The target is a probable cyclic pyranopterin monophosphate synthase (MoaC) from Pyrobaculum aerophilum: MIVDISKKPDVFRYARASANADVKKCNTAVAAKAATVASRYLPFLHPLPLSATAWCKDGKFYVEGIAHWQTGVEMDVLFGVLVGLLGSGAVKIENLRVEIKQKQTTPPIIENVNTSEAPITREGDLVASAYGRMKVVNLDIVKNPVEKGHPIYAAQTAAALNAKRLCELLGGPCPSVQHFKIEIITSDSVEVRTFIKARDITPAPEALFSAGVALLTIWDMIKKYEKDENGQYPYTYISELHLD

The starting binder is a nanobody: EVQLVESGGGLVQPGGSLTLSCAASGFTFSSYWLAWYRQAPGKKRELVAGISSGGDTYYMDSVKGRFTISRDNAKNSVYLQMNSLRAEDTAVYYCAAEYGDSYIDYWGQGTLVTVSS

In silico complex, binder last:
Amino acid sequence: MIVDISKKPDVFRYARASANADVKKCNTAVAAKAATVASRYLPFLHPLPLSATAWCKDGKFYVEGIAHWQTGVEMDVLFGVLVGLLGSGAVKIENLRVEIKQKQTTPPIIENVNTSEAPITREGDLVASAYGRMKVVNLDIVKNPVEKGHPIYAAQTAAALNAKRLCELLGGPCPSVQHFKIEIITSDSVEVRTFIKARDITPAPEALFSAGVALLTIWDMIKKYEKDENGQYPYTYISELHLD
Amino acid sequence: EVQLVESGGGLVQPGGSLTLSCAASGFTFSSYWLAWYRQAPGKKRELVAGISSGGDTYYMDSVKGRFTISRDNAKNSVYLQMNSLRAEDTAVYYCAAEYGDSYIDYWGQGTLVTVSS
Repeated sequence: MIVDISKKPDVFRYARASANADVKKCNTAVAAKAATVASRYLPFLHPLPLSATAWCKDGKFYVEGIAHWQTGVEMDVLFGVLVGLLGSGAVKIENLRVEIKQKQTTPPIIENVNTSEAPITREGDLVASAYGRMKVVNLDIVKNPVEKGHPIYAAQTAAALNAKRLCELLGGPCPSVQHFKIEIITSDSVEVRTFIKARDITPAPEALFSAGVALLTIWDMIKKYEKDENGQYPYTYISELHLD
Repeated sequence: EVQLVESGGGLVQPGGSLTLSCAASGFTFSSYWLAWYRQAPGKKRELVAGISSGGDTYYMDSVKGRFTISRDNAKNSVYLQMNSLRAEDTAVYYCAAEYGDSYIDYWGQGTLVTVSS
């Protein structure tokens, strides 16, 4: 279910997300663009008119966004970081998290940063596997239906659909997916594995993307139970996301 | 003006029962997610139980089977039935309300529950 927000007023919604990754050159243009269309990929996000900026500093990749709208933008900017890092050639992503989210009656100040693009390469094996782990406060809620639906079943569906859609965001040739498998388990955290076979080009970015989308779908569905009293996520984040 | 007013806190022996109530006014109660949070001395505030506008319930692991959240939209009230109380349940309990996928929009002032022999 996309939650009913019809009675919410428009206010300025701000968020900044980040992750650690070792990349040669940051694709900040792809990240900013991806954040603006995140609701097309994460199935329960409300569409909104997002302005987004991305940058890299000291081994971290950042996306921030603002909208004058009825809903927060933290999931949109998290999605922007994920896609931006994949468009930058990342094979290992750590600590994908919301640094801050805010709402206010006046516009936040967003500093300008340089936008850059990087070439996207598709060299590698035609079989790829990825692993992801998300820390959550309320592990039990992941196992049970919530207002939006069942988090695990929704994540499996969203991942399968999105395994075929990363190239819409990155451009270039798309892998012809021949097989997709996903496993989601709950231990002391939420863990995901994805497995993809493709015909002509490596699906390694799609293995990472589908794993990340599964975790972000779960996060979005449970986020009201993960927020602290100030609306922040101090203990909820994707701790690791990497190729096997 | 929006108000959430908790009542029903008090001193109870281990194994005892207590019912908390939260009376709401100043907003469309039936459209809101309602919850009980608690905060023990020196600890962070934690979500104990929640109930959606559609009646779906959530419980933290340590209270499952012992606590029951319910709502009465006709009375603009949310309840927490607490059974088999333990010393670790001692805390200030807060009523909370949230509309949509935003922040907690409203907090109550809290009611103290003390479980002690």

The target site brings together an N-terminal loop (V3 to K8), strand residues R13 and K101 to K103, a stretch from N138 to K148, and a helix bearing K223, K224 and Y225, with the loop beyond it. Numbering is sequential along each chain and follows no antibody scheme. Every structure and binding effect here, however believable, is computed rather than measured.

What does Y58→L/D101→E, in CDR2 and CDR3, do for the starting design, a baseline with no reliable pose from which to read contacts?

Prediction: Binding is expected to stay just as poor. The variant also lacks a dependable pose, and neither substitution is kept.

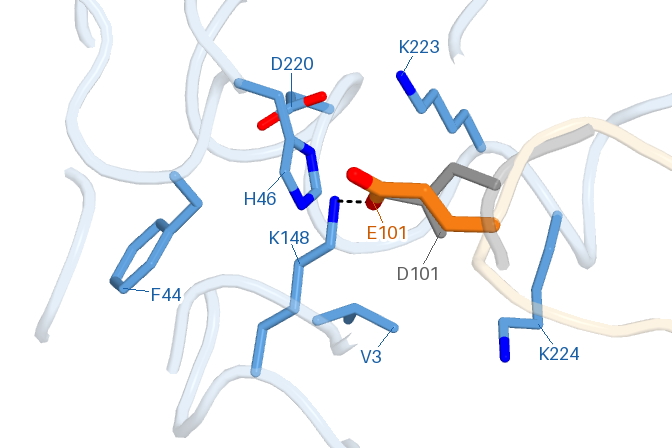
D101→E near target V3, K148, D220 and K223, with the old side chain gray, the new one orange and target residues blue. Throughout, dashed lines are the polar contacts of just the one model drawn; the description keeps to bonds found in a majority of the models.

What about Y99→D, which trades a CDR3 ring with no established contacts for a small acid?

Prediction: Modelled binding is no better. The nanobody's placement remains uncertain, so the baseline stands.

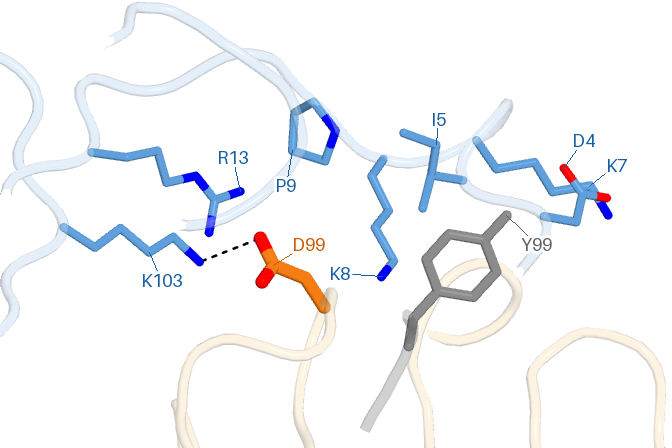
Y99→D with target D4, I5, K7 and K8.

What happens when Y58, whose partners are likewise unknown, changes alone, as Y58→L?

Prediction: This substitution is predicted to strengthen binding, and the variant becomes the baseline. A defined pose appears, with L58 against target I141 and Y225. A smaller aliphatic side chain probably fits this hydrophobic patch better, a benefit that D101→E apparently cancels in the first variant.

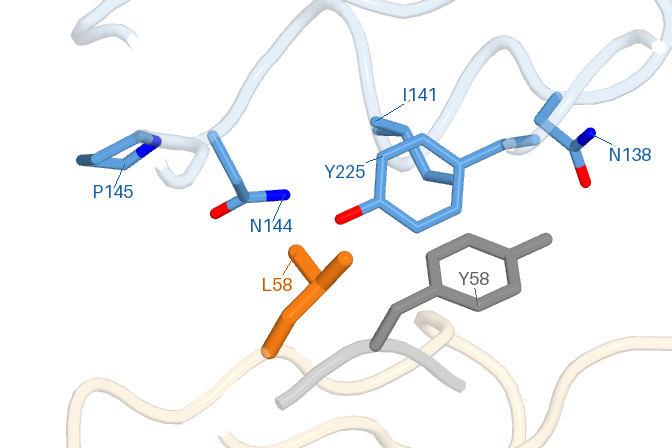
Y58→L beside target I141, P145 and Y225.

In CDR3, S102 only grazes target K8, K224 and K227. How does S102→E fare among these lysines?

Prediction: Computed binding is about the same, and S102 stays. E102 forms salt bridges with target K8, R13 and K103 and a backbone hydrogen bond to K227. The cost of pulling these charges out of water may offset their attraction.

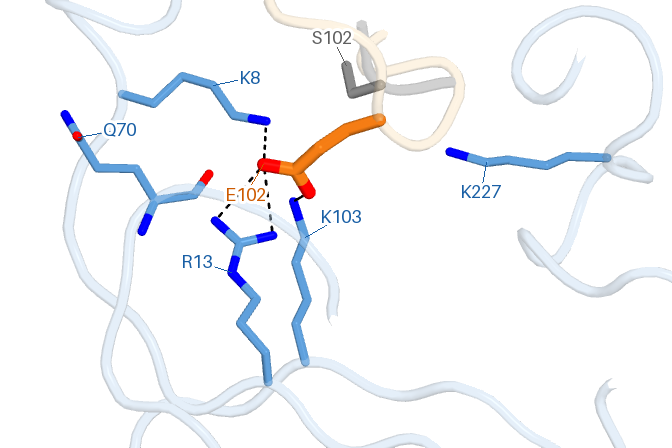
S102→E among target K8, R13, K103 and K227.

Does a shorter acid, S102→D, behave differently in place of that lightly engaged serine?

Prediction: Again, predicted binding hardly moves, and the baseline holds. D102 pairs with target K8, R13 and K101, but binder D101 loses its salt bridge to target K223, and binder Y103 leaves target K227. Gains and losses may cancel.

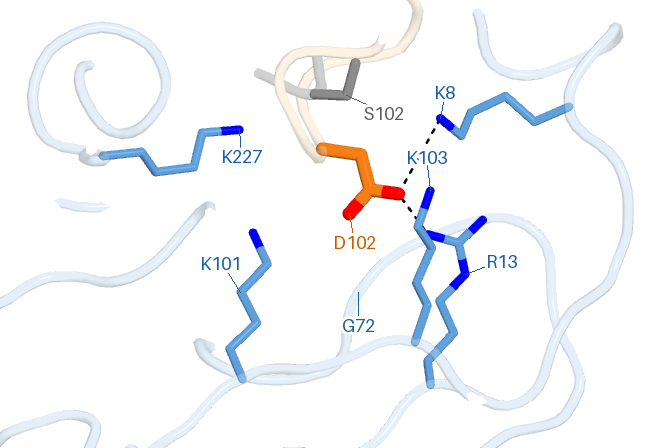
S102→D with target K8, R13, K101 and K227.

Binder D101 touches target V3 and bridges to K148 and K223, while S102 makes glancing contact and I104 none that lasts. What follows from D101→E/S102→D/I104→L?

Prediction: The variant is predicted to bind more weakly and is dropped. Its pose is no longer well defined. Since S102→D alone is tolerated, suspicion falls on the other substitutions or on the combination.

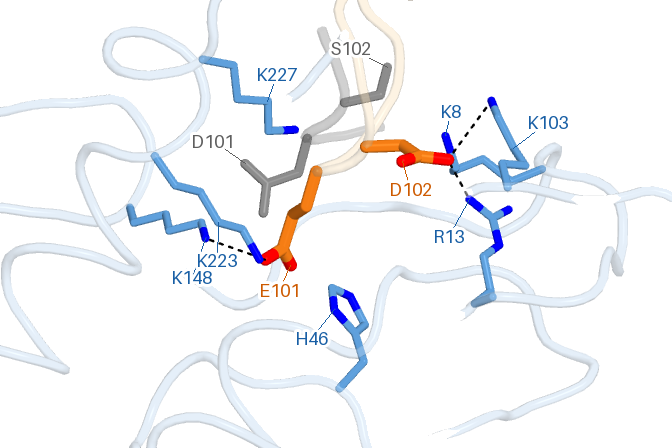
D101→E/S102→D near target K8, R13, K148 and K223.

Binder Y99 lies against target K7 and K8, and S102 brushes that same K8. What do we get from Y99→W/S102→D?

Prediction: The pair is predicted to weaken binding, so the baseline is unchanged. No trustworthy pose remains. Given the neutral result for S102→D, tryptophan is the likely cause, perhaps too bulky beside the target's N-terminal loop.

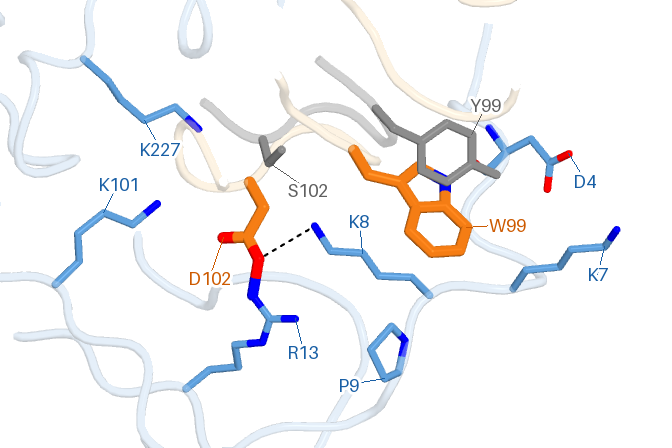
Y99→W/S102→D with target D4, K7, K8 and R13.

In CDR2, D56 has no regular partner and L58 rests on target I141 and Y225. In CDR3, D101 pairs with target K148 and K223, and S102 skims nearby lysines. How does D56→Y/L58→V/D101→E/S102→D compare?

Prediction: This variant is predicted to bind far more tightly and becomes the baseline. Y56 lies against target V146 and E147 and hydrogen bonds to the P145 backbone, while V58 keeps contact with target Y225. E101 bridges to target K148 and lies along K223 and K224, and D102 pairs with target K8 and R13. Both acids also appear in an earlier, unfavorable variant, so the remodelled CDR2 may help seat them, though no single substitution can take the credit.

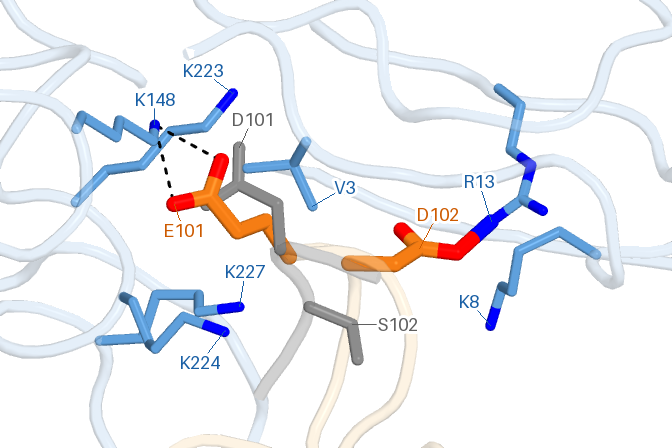
D101→E/S102→D among target K8, R13, K148, K223 and K224.

In CDR1, W33 covers target K224 and Y225. Binder E98, E101 and D102 all form salt bridges, and Y103 lies along the target's K101 to K103 strand. What is the effect of W33→Q/E98→Q/E101→Q/D102→Y/Y103→Q?

Prediction: These substitutions are predicted to weaken binding greatly and are discarded. The nanobody has no convincing placement. Removing acids and established ring contacts from a lysine-rich interface probably costs both attraction and fit.

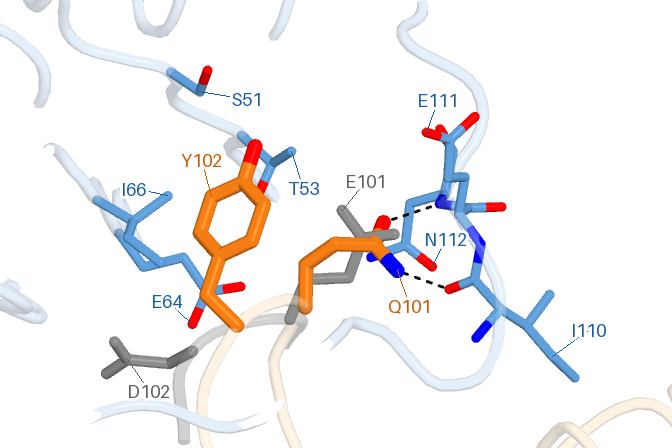
D102→Y/E101→Q, with the old binder laid onto the new pose, near target S51, T53, E64 and I66.

Again W33 covers target K224 and Y225, while G50 has no lasting contact. Binder Y56 meets target P145 to E147, E101 bridges to target K148, and Y103 holds the strand. Where does W33→D/G50→Y/Y56→S/E101→D/Y103→W lead?

Prediction: Tighter binding is predicted, making this the baseline. D33 forms a salt bridge with target K224, despite the nearby negative E147, and Y50 now covers target K224 and Y225. S56 gives up the tyrosine's contacts, D101 adds a bridge to target K223, and W103 lies on the strand, hydrogen bonding to the target's N230 backbone. Plausibly Y50 takes over the packing role of W33, freeing position 33 to supply charge.

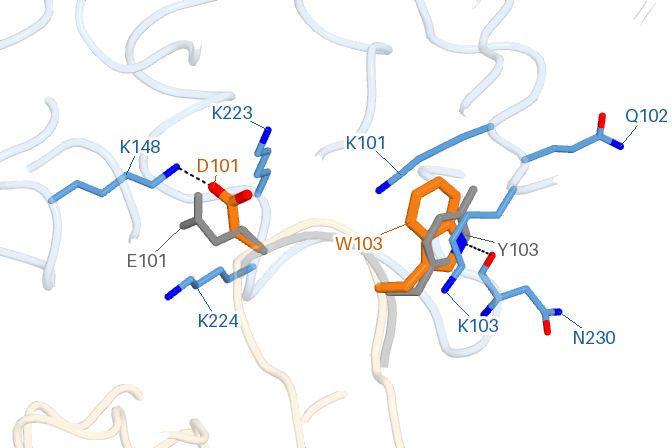
Y103→W/E101→D with target K101, Q102, K103, K148, K223 and N230.

Framework D61 hydrogen bonds to the backbone of target D140 despite their like charges. Binder G100 skims the N-terminal loop, and W103 sits on the strand. What comes of D61→K/G100→N/W103→Y?

Prediction: The variant is predicted to bind more weakly and is set aside. K61 scarcely reaches target D140. N100 hydrogen bonds to the backbone of target D4, and Y103 to that of the strand, but binder Y99 loses hold of target D4 and I5. A side chain at position 100 may displace its neighbor, although this variant cannot isolate that effect.

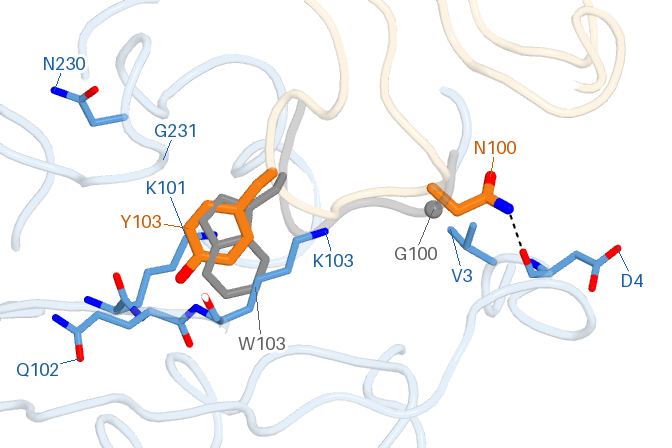
W103→Y/G100→N near target V3, D4 and K101 to K103.

In CDR2, S52 just reaches target E147, and S56 has no stable partner. Does S52→H/S56→N change anything?

Prediction: Expected binding is essentially level, so both serines remain. H52 hydrogen bonds to target E147 and Y225, while N56 stays unengaged. Binder D61 loses its hydrogen bond to target D140, possibly offsetting the gain.

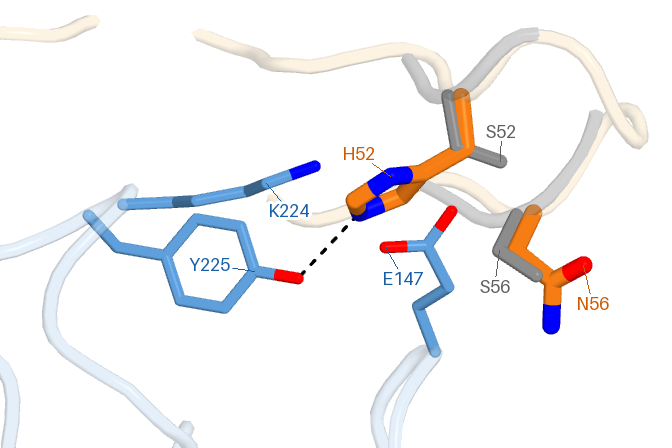
S52→H/S56→N with target E147, K224 and Y225.

With S56 still free, D101 bridging to target K148 and K223, and W103 on the strand, what does S56→N/D101→E/W103→Y do?

Prediction: Together they are predicted to strengthen binding, and all are kept. N56 lightly touches target P145 to E147 and Y225, binder S52 gains a hydrogen bond to target E147, and E101 retains the salt bridges. Y103 hydrogen bonds to the backbone of target K101, Q102 and K103. Each substitution also occurs in a rejected variant, so the benefit seems to depend on context.

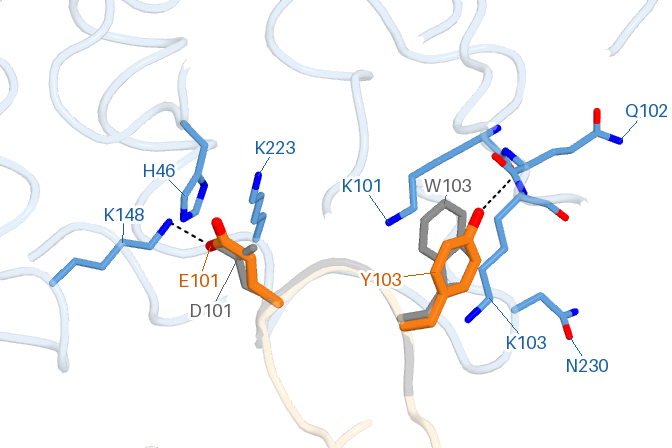
D101→E/W103→Y among target K101 to K103, K148 and K223.

Binder D61 hydrogen bonds to the target backbone at D140, and Y103 does so along the strand. How does binding respond to D61→Q/Y103→F?

Prediction: Little change is computed, and the baseline stays. Both positions lose those hydrogen bonds but keep their packing, while binder K44 and Y99 gain hydrogen bonds to target Y235 and K7, respectively. The ring at 103 may matter more than its hydroxyl, or the new bonds and relief of repulsion at 61 may compensate.

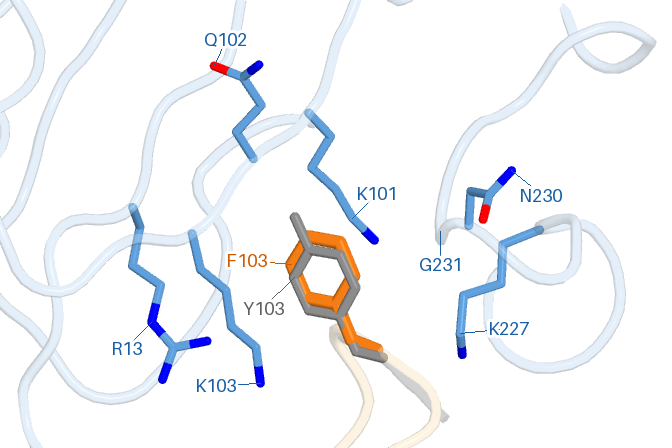
Y103→F beside target K101 to K103, N230 and G231.

The best design overall, predicted to bind far more tightly than the start, carries W33→D/G50→Y/D56→N/Y58→V/D101→E/S102→D: EVQLVESGGGLVQPGGSLTLSCAASGFTFSSYDLAWYRQAPGKKRELVAYISSGGNTVYMDSVKGRFTISRDNAKNSVYLQMNSLRAEDTAVYYCAAEYGEDYIDYWGQGTLVTVSS

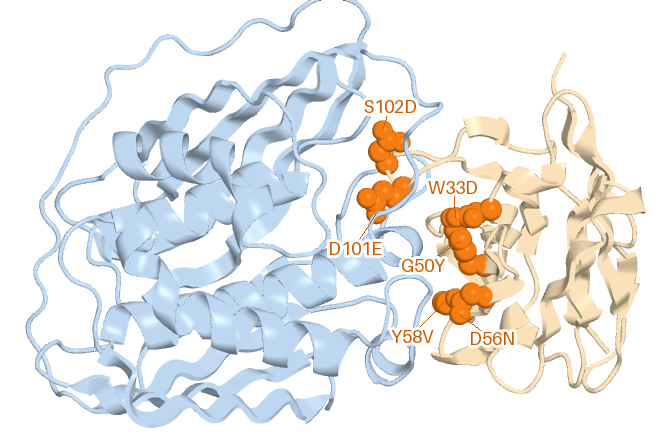
The whole final complex, with the target pale blue, the binder pale orange and side chains that differ from the start as orange spheres.

What, then, does this target want? The predictions favor acids facing its basic residues: binder D33 at target K224, E98 at K227, D or E at 101 reaching K148 and K223, and D102 at K8 and R13. They also favor packing around those charges: binder Y50 over target K224 and Y225, leucine or valine at 58 against I141 and Y225, Y99 along the N-terminal loop, and an aromatic ring at 103 on the K101 to K103 strand.

They discourage tryptophan at 99, stripping the acids and rings together and, less certainly, replacing G100 or putting lysine at 61. Extra salt bridges at 102 alone leave predicted binding unchanged, so added charge appears to pay when the surrounding fit supports it.